# A nanobody against BLIP from Gallaecimonas

The target is a beta-lactamase inhibitor protein (BLIP) from Gallaecimonas, possibly a single domain of the full protein. The site is a patch of beta strands and neighboring loops, and the binder is a nanobody of 119 residues.

Target sequence: MKRWILPFALMAALAGCSKVTLENYDKLSVGMKKADVEALLGKADSCGDAVLKAQSCQWKSGDKTITVQFLGDTVAVYSRAGF

Starting nanobody: EVQLVESGGGLVQPGGSLRLSCAASGRTSSLNAMGWFRQAPGQEREFVALIILSNGRTDYSDSAKGRFTISRDNAKNTVYLQMNSLKPEDTGVYFCAAVRIGSVIKGYWGQGTQVTVSS

Predicted complex (target, then binder):
């Protein structure tokens, strides 16, 4: 009874520590500060060029994407794709 | 399709005031923000002020803070820039701008109105 092999090698497969989740997406709101978005989601993977201080940034994990469009330092619009 | 038309520019002495207006027409109901930029001769266009149309929040450049006020009418189709304590360095062409945020960000510009601050 003491020779049971512990097959815990699969636990490493769950180490994808993505913050691109529905739980975190649901915490976003219009008017939220960019700093608070980055505290929630981490640093954006990419941001586009600014137009009238509007800028679109994306957070990606696999096929999942959260897009936040800022106006100044404030969330104006946000959306998700792939989940 | 959005058109922006500025008015209210002119010649004013240092320390004076001007009020700029920007009327938006066309598909304006989905605009997210409107604002003002200015361009002095030989310089790049620089940000002055913006207003978020959904909630009325404003932002200003360092040079505009405390002297300029952006506001809007009740219909949110016209924005104003009240410019007080004008200085010669405020001289330039003032452009109205608007932004629509959707799947892409789309910007719109007016033709500009000249502001000249000189004795």
């Amino acid at each position: 009874m003491k020779r049971w092999i512990l097959p815990f090698a699969l636990m490493a497969a769950l180490a994808g520590c993505s913050k691109v989740t529905l739980e975190n997406y649901d915490k976003l709101s219009v008017g939220m500060k960019k700093a608070d978005v980055e505290a929630l989601l981490g640093k954006a993977d990419s941001c586009g060029d600014a137009v009238l201080k509007a800028q679109s940034c994306q957070w990606k994990s696999g096929d999942k994407t959260i897009t936040v469009q800022f106006l100044g330092d404030t969330v104006a619009v946000y959306s998700r794709a792939g989940f | 399709e959005v058109q922006l038309v500025e008015s209210g520019g002119g010649l004013v002495q240092p320390g004076g005031s001007l009020r700029l207006s920007c009327a938006a027409s066309g598909r304006t109901s989905s605009l997210n923000a409107m604002g003002w930029f200015r361009q002095a001769p030989g310089q790049e266009r620089e940000f002055v002020a913006l207003i978020i149309l959904s909630n009325g929040r404003t932002d200003y450049s360092d040079s505009a803070k405390g002297r300029f006020t952006i506001s809007r009418d009740n219909a949110k189709n016209t924005v104003y820039l009240q410019m007080n304590s004008l200085k010669p360095e405020d001289t330039g062409v003032y452009f109205c701008a608007a932004v629509r945020i959707g799947s892409v960000i789309k910007g719109y510009w007016g033709q500009g109105t000249q502001v000249t601050v000189s004795s």

On the target, the strands contribute Ala54, Gln55, Ser56, Gln69, Leu71, Thr74, Ala76 and Val77, and the loops add Val30, Val51, Leu52, Lys53, Gly72 and Asp73. The nanobody meets them with its three variable loops, CDR1 to CDR3, and part of its framework. Numbering runs sequentially along each chain and follows no antibody scheme.

All structures and binding effects described here come from computation and are not experimental results. Each variant makes one substitution in the baseline, the best design so far, and is compared with it.

## CDR1 and CDR3 against the strands

Proline in place of Ala33, in the binder's CDR1, is predicted to weaken binding. The alanine rests against the target's Leu71, whereas the proline variant cannot be placed on the target with confidence. Proline restricts the backbone and has no amide hydrogen to donate, so it may distort this part of the nanobody. The baseline keeps Ala33.

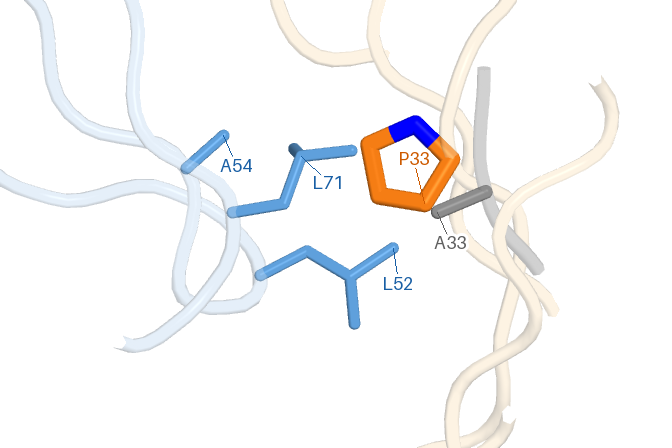
Proline in place of the binder's Ala33 near the target's Leu52, Ala54 and Leu71, with the old side chain in gray, the new one in orange and target residues in blue. In every panel, a dashed line is a polar contact in that particular model; a bond that most other predictions lack is treated as absent in the text.

In CDR3, glycine in place of Ile101 is predicted to destabilize the complex. The isoleucine lies against the target's Gln69 and Val77, and no reliable arrangement emerges without it. Glycine removes the whole hydrophobic side chain and makes the loop more flexible, either of which could be costly. The isoleucine stays.

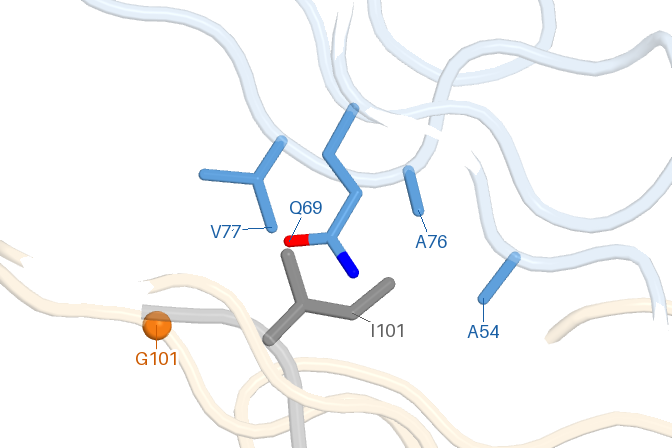
Glycine in place of the binder's Ile101, with the target's Ala54, Gln69, Ala76 and Val77.

With proline in place of the binder's Gly102, binding is predicted to weaken. The glycine makes a backbone hydrogen bond to the target's Gln69, while the proline variant's position on the target is uncertain. Glycine allows backbone angles that proline cannot reach, so the loop may no longer present its backbone in the same way. The substitution is dropped.

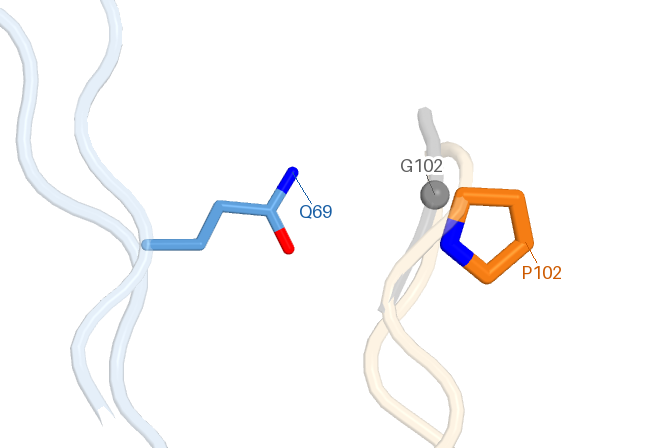
Proline in place of the binder's Gly102, beside the target's Gln69.

Alanine in place of Ile105, further along CDR3, is predicted to destabilize the complex. The isoleucine spreads across the target's Val51, Ala54, Gln55 and Ser56. The alanine variant gives no dependable structure of the complex, but a lone methyl group is unlikely to cover the same surface. Ile105 remains.

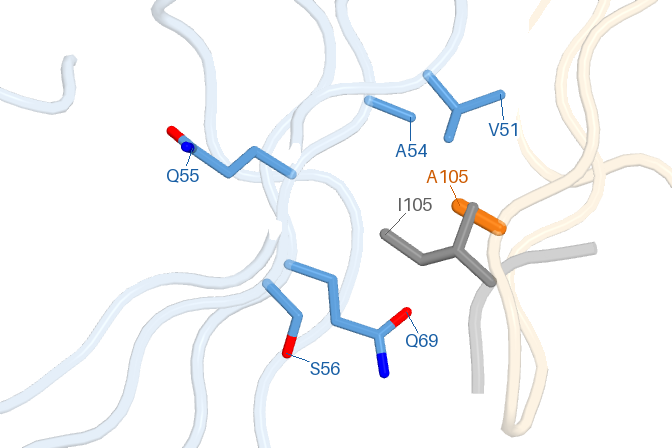
Alanine in place of the binder's Ile105, with the target's Val51, Ala54, Gln55, Ser56 and Gln69.

Glutamine in place of the binder's Ile101 is predicted to weaken binding. Where isoleucine meets the target's Gln69 and Val77, the contacts of glutamine are unknown because the variant does not dock convincingly. Glutamine has comparable bulk but a polar tip, which pays a price if buried without hydrogen-bond partners. Taken with the glycine result, this suggests a need for nonpolar bulk, and the baseline is unchanged.

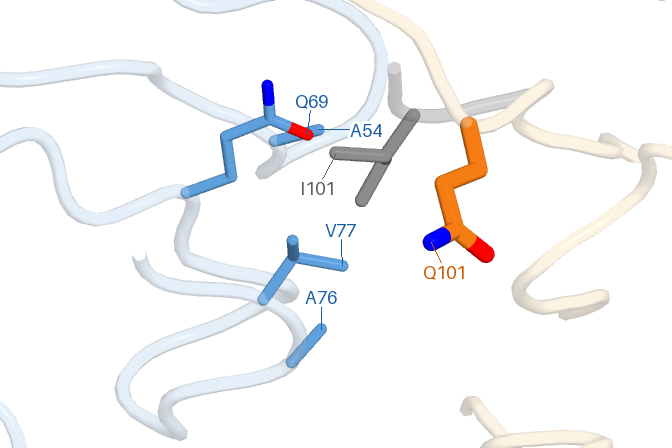
Glutamine in place of the binder's Ile101, with the target's Ala54, Gln69, Ala76 and Val77.

## The CDR1 edge and the Leu52–Lys53 loop

Serine in place of Asn32, in CDR1, is predicted to leave binding about the same. The asparagine only grazes the target's Leu71 and Val77, and the serine grazes Leu71 alone. Exchanging small polar residues at the rim seems to alter little, and the baseline retains asparagine.

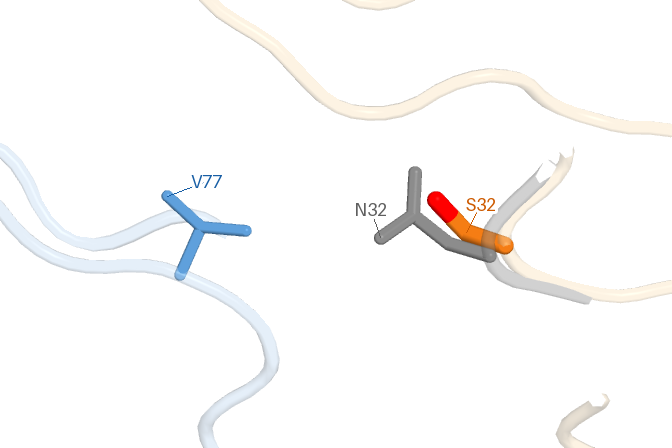
Serine in place of the binder's Asn32, near the target's Val77.

In CDR2, serine in place of Asp59 is predicted to destabilize the complex. In this baseline the aspartate forms a salt bridge with the target's Lys53. Serine is shorter and uncharged, and the variant finds no well-defined placement. Losing the carboxylate is a plausible cause, so far as an uncertain structure allows one. Asp59 is kept.

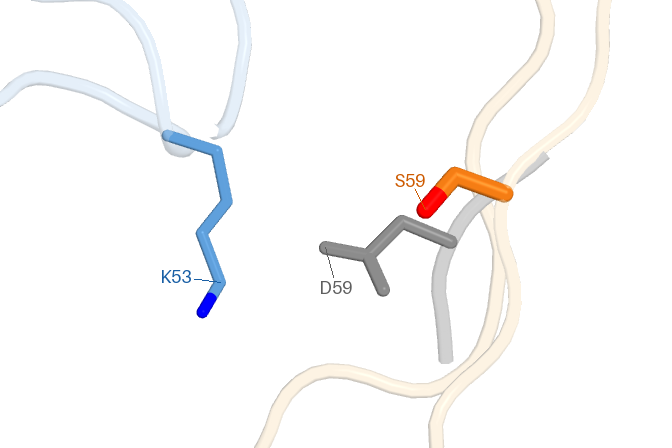
Serine in place of the binder's Asp59, with the target's Lys53.

Leucine in place of Val99, in CDR3, is predicted to weaken binding. The valine nestles against the target's Leu52 and Ala54, but how the leucine variant sits is unresolved. Both side chains are hydrophobic, so shape is the likelier issue: leucine is longer and branches farther from the backbone, and it may crowd a space that valine fits. The valine stays.

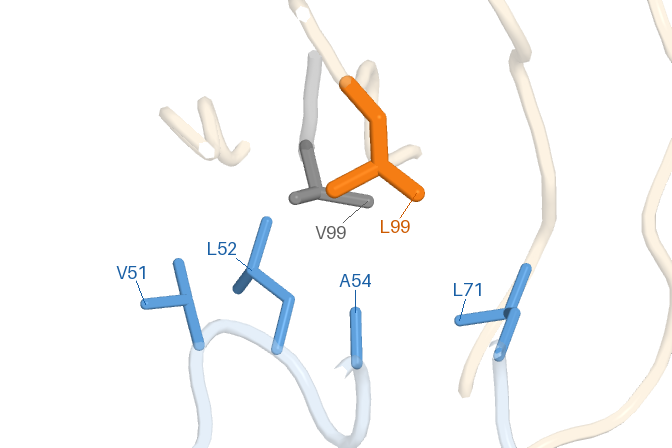
Leucine in place of the binder's Val99, with the target's Val51, Leu52, Ala54 and Leu71.

With histidine in place of the binder's Asn32, the complex is predicted to be about as stable as before. The asparagine's faint contacts with the target's Leu71 and Val77 become a faint contact with Val77 only. A smaller and a larger residue both make little difference, which suggests that this side chain contributes little. Histidine is not adopted.

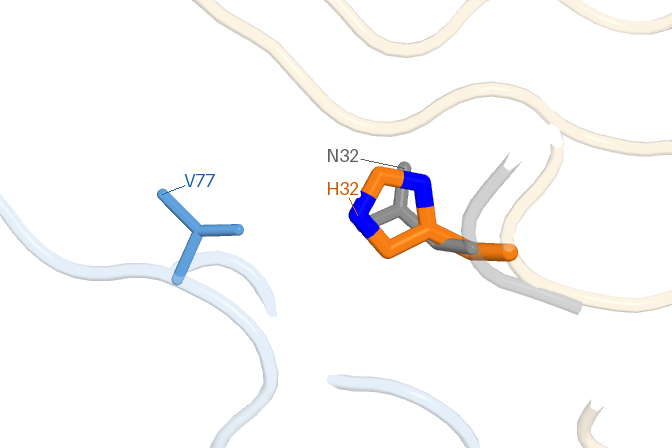
Histidine in place of the binder's Asn32, near the target's Val77.

## The surface from Gln69 to Thr74

Leucine in place of the binder's Ile101 is predicted to strengthen binding. Isoleucine packs against the target's Gln69 and Val77, while leucine keeps Gln69 and trades Val77 for Leu71. The two are isomers, so leucine supplies the nonpolar bulk that glycine and glutamine lack, in a shape that apparently fits better beside Leu71. Leu101 enters the baseline.

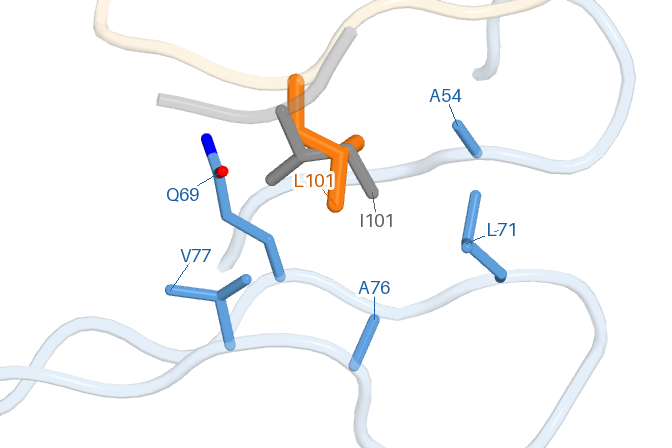
Leucine in place of the binder's Ile101, with the target's Ala54, Gln69, Leu71, Ala76 and Val77.

Glutamate in place of the binder's Asp59 is predicted to stabilize the complex. In the baseline that now carries Leu101, the aspartate no longer shows its salt bridge to the target's Lys53 and only brushes Gly72. Glutamate, longer by one methylene, lies against Gly72 and forms a hydrogen bond to the backbone of the target's Asp73.

This also brings it near the negative charge of Asp73, but the added contacts appear to outweigh the repulsion. Considered alongside serine, the result suggests that the position benefits from a carboxylate able to reach a partner. Glu59 is carried forward with Leu101.

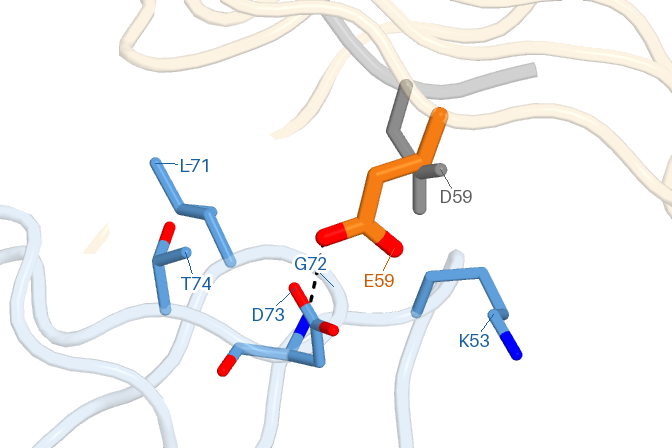
Glutamate in place of the binder's Asp59, with the target's Lys53, Leu71, Gly72, Asp73 and Thr74.

## The base of CDR3 near Val51 and Leu52

Asparagine in place of Tyr108, at the end of CDR3, is predicted to weaken binding sharply. Both residues make only marginal contact with the target's Leu52, so the contacts do not explain the loss. The aromatic ring may instead support the shape of the nanobody's own loop. The tyrosine is retained.

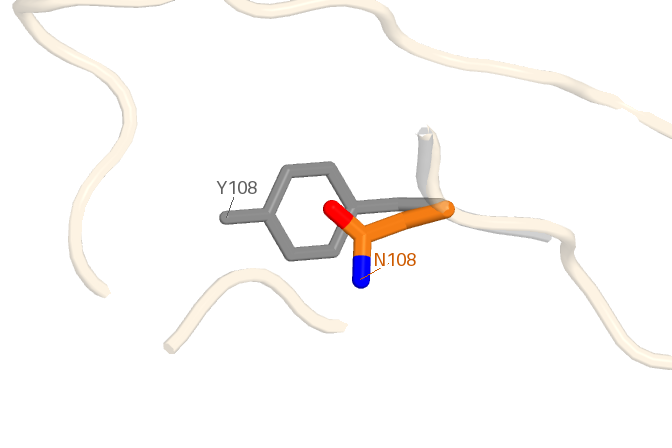
Asparagine in place of the binder's Tyr108, with no target residue close enough to be drawn.

Valine in place of Ala97, where CDR3 begins, is predicted to strengthen binding. Both pack against the target's Leu52, and valine's two extra methyl groups probably fill the space beside it more completely. The gain comes despite losses elsewhere, as the binder's Leu50 leaves the target's Lys53 and the binder's Val99 leaves the target's Ala54. Val97 joins the baseline.

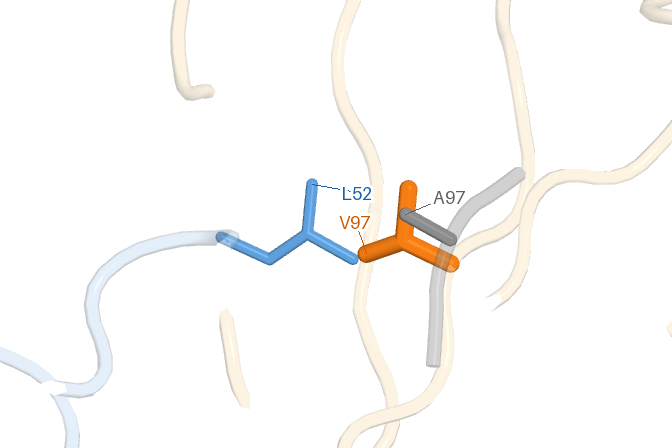
Valine in place of the binder's Ala97, beside the target's Leu52.

Threonine in place of the binder's Lys106 is predicted to have little effect on binding. Each just skims the target's Val51. Neither the length nor the positive charge of the lysine seems important here, and with no gain from the exchange, Lys106 stays.

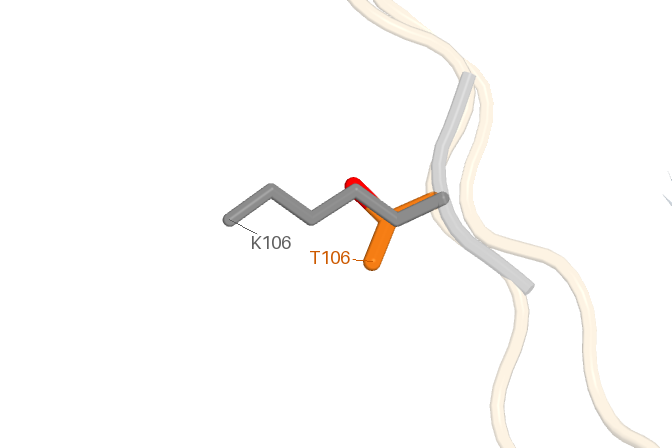
Threonine in place of the binder's Lys106, with no target residue close enough to be drawn.

With glutamine in place of the binder's Tyr108, the complex is predicted to be greatly destabilized. Contact with the target's Leu52 remains marginal, and the binder's Ile52 gains a contact with the target's Thr74, neither of which accounts for the result. Two amides of different length fare similarly, consistent with a structural role for the ring. The substitution is discarded.

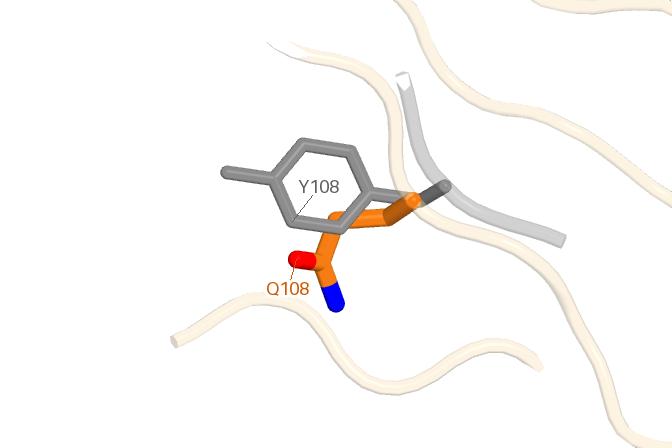
Glutamine in place of the binder's Tyr108, with no target residue close enough to be drawn.

Isoleucine in place of the binder's Ala98 is predicted to weaken binding by a large margin. Old and new residues alike hardly reach the target's Leu52, leaving no explanation in the contacts. Neighbors along an extended chain tend to point in opposite directions, so bulk that suits position 97 could crowd the nanobody itself at position 98. The alanine remains.

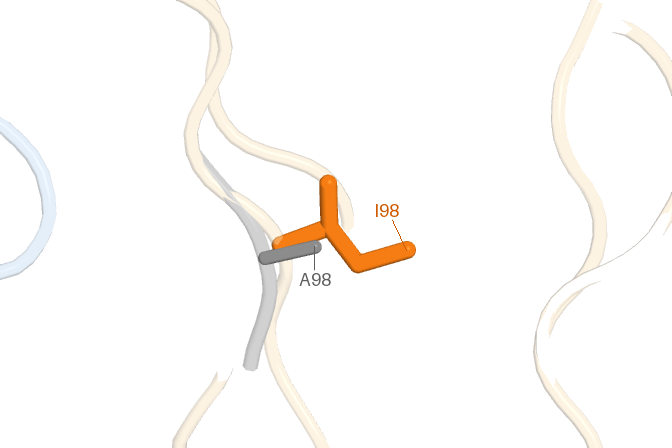
Isoleucine in place of the binder's Ala98, with no target residue close enough to be drawn.

## CDR1 beside Leu71

Glycine in place of the binder's Ala33 is predicted to leave the stability of the complex essentially unchanged. Alanine's packing against the target's Leu71 fades to a light touch, while the binder's Ile52 picks up the target's Thr74. Since the methyl group seems dispensable, the earlier proline result more likely reflects backbone strain or crowding than a lost contact. The baseline keeps alanine.

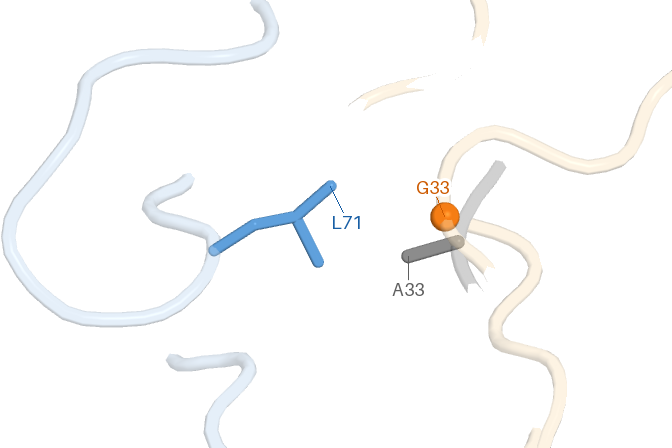
Glycine in place of the binder's Ala33, beside the target's Leu71.

## The whole interface

The best design carries glutamate in place of Asp59, valine in place of Ala97 and leucine in place of Ile101. It is predicted to bind far more strongly than the starting nanobody, although its modelled interface is only moderately confident.

Final nanobody: EVQLVESGGGLVQPGGSLRLSCAASGRTSSLNAMGWFRQAPGQEREFVALIILSNGRTEYSDSAKGRFTISRDNAKNTVYLQMNSLKPEDTGVYFCVAVRLGSVIKGYWGQGTQVTVSS

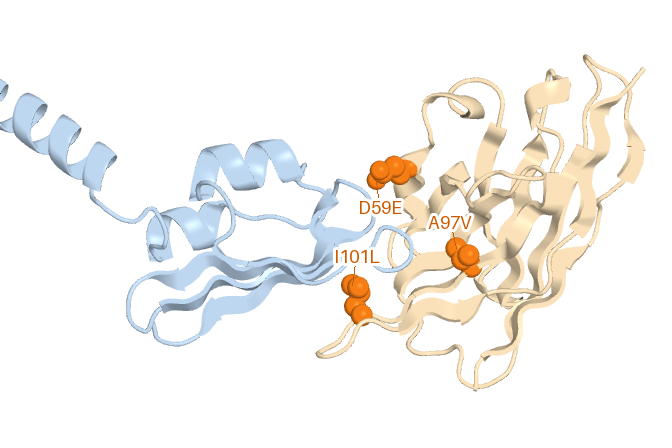
The final complex, with the target in pale blue, the binder in pale orange and the side chains that differ from the start as orange spheres.

The predictions favor close nonpolar packing around two target leucines. Leu52 is covered by the binder's Phe37, Val97, Val99 and Trp109, and Leu71 by its Ala33, Leu50, Ile52, Val99 and Leu101. Of the residues tried, valine is preferred at positions 97 and 99 and leucine at 101, while isoleucine at 105 covers the target's Val51, Ala54 and Gln55.

For polar contacts, the predictions favor glycine at binder position 102, whose backbone bonds to the target's Gln69, and glutamate at 59, which reaches the backbone of the target's Asp73. They also favor keeping the binder's Ala98 and Tyr108, although these scarcely meet the target. Binder positions 32 and 106 tolerate the substitutions tried, and 33 accepts alanine or glycine.

The binder changes that the predictions argue against are proline at 33 or 102, serine at 59, extra bulk at 98 or 99, glycine or glutamine at 101, a shortened side chain at 105, and an amide in place of the ring at 108.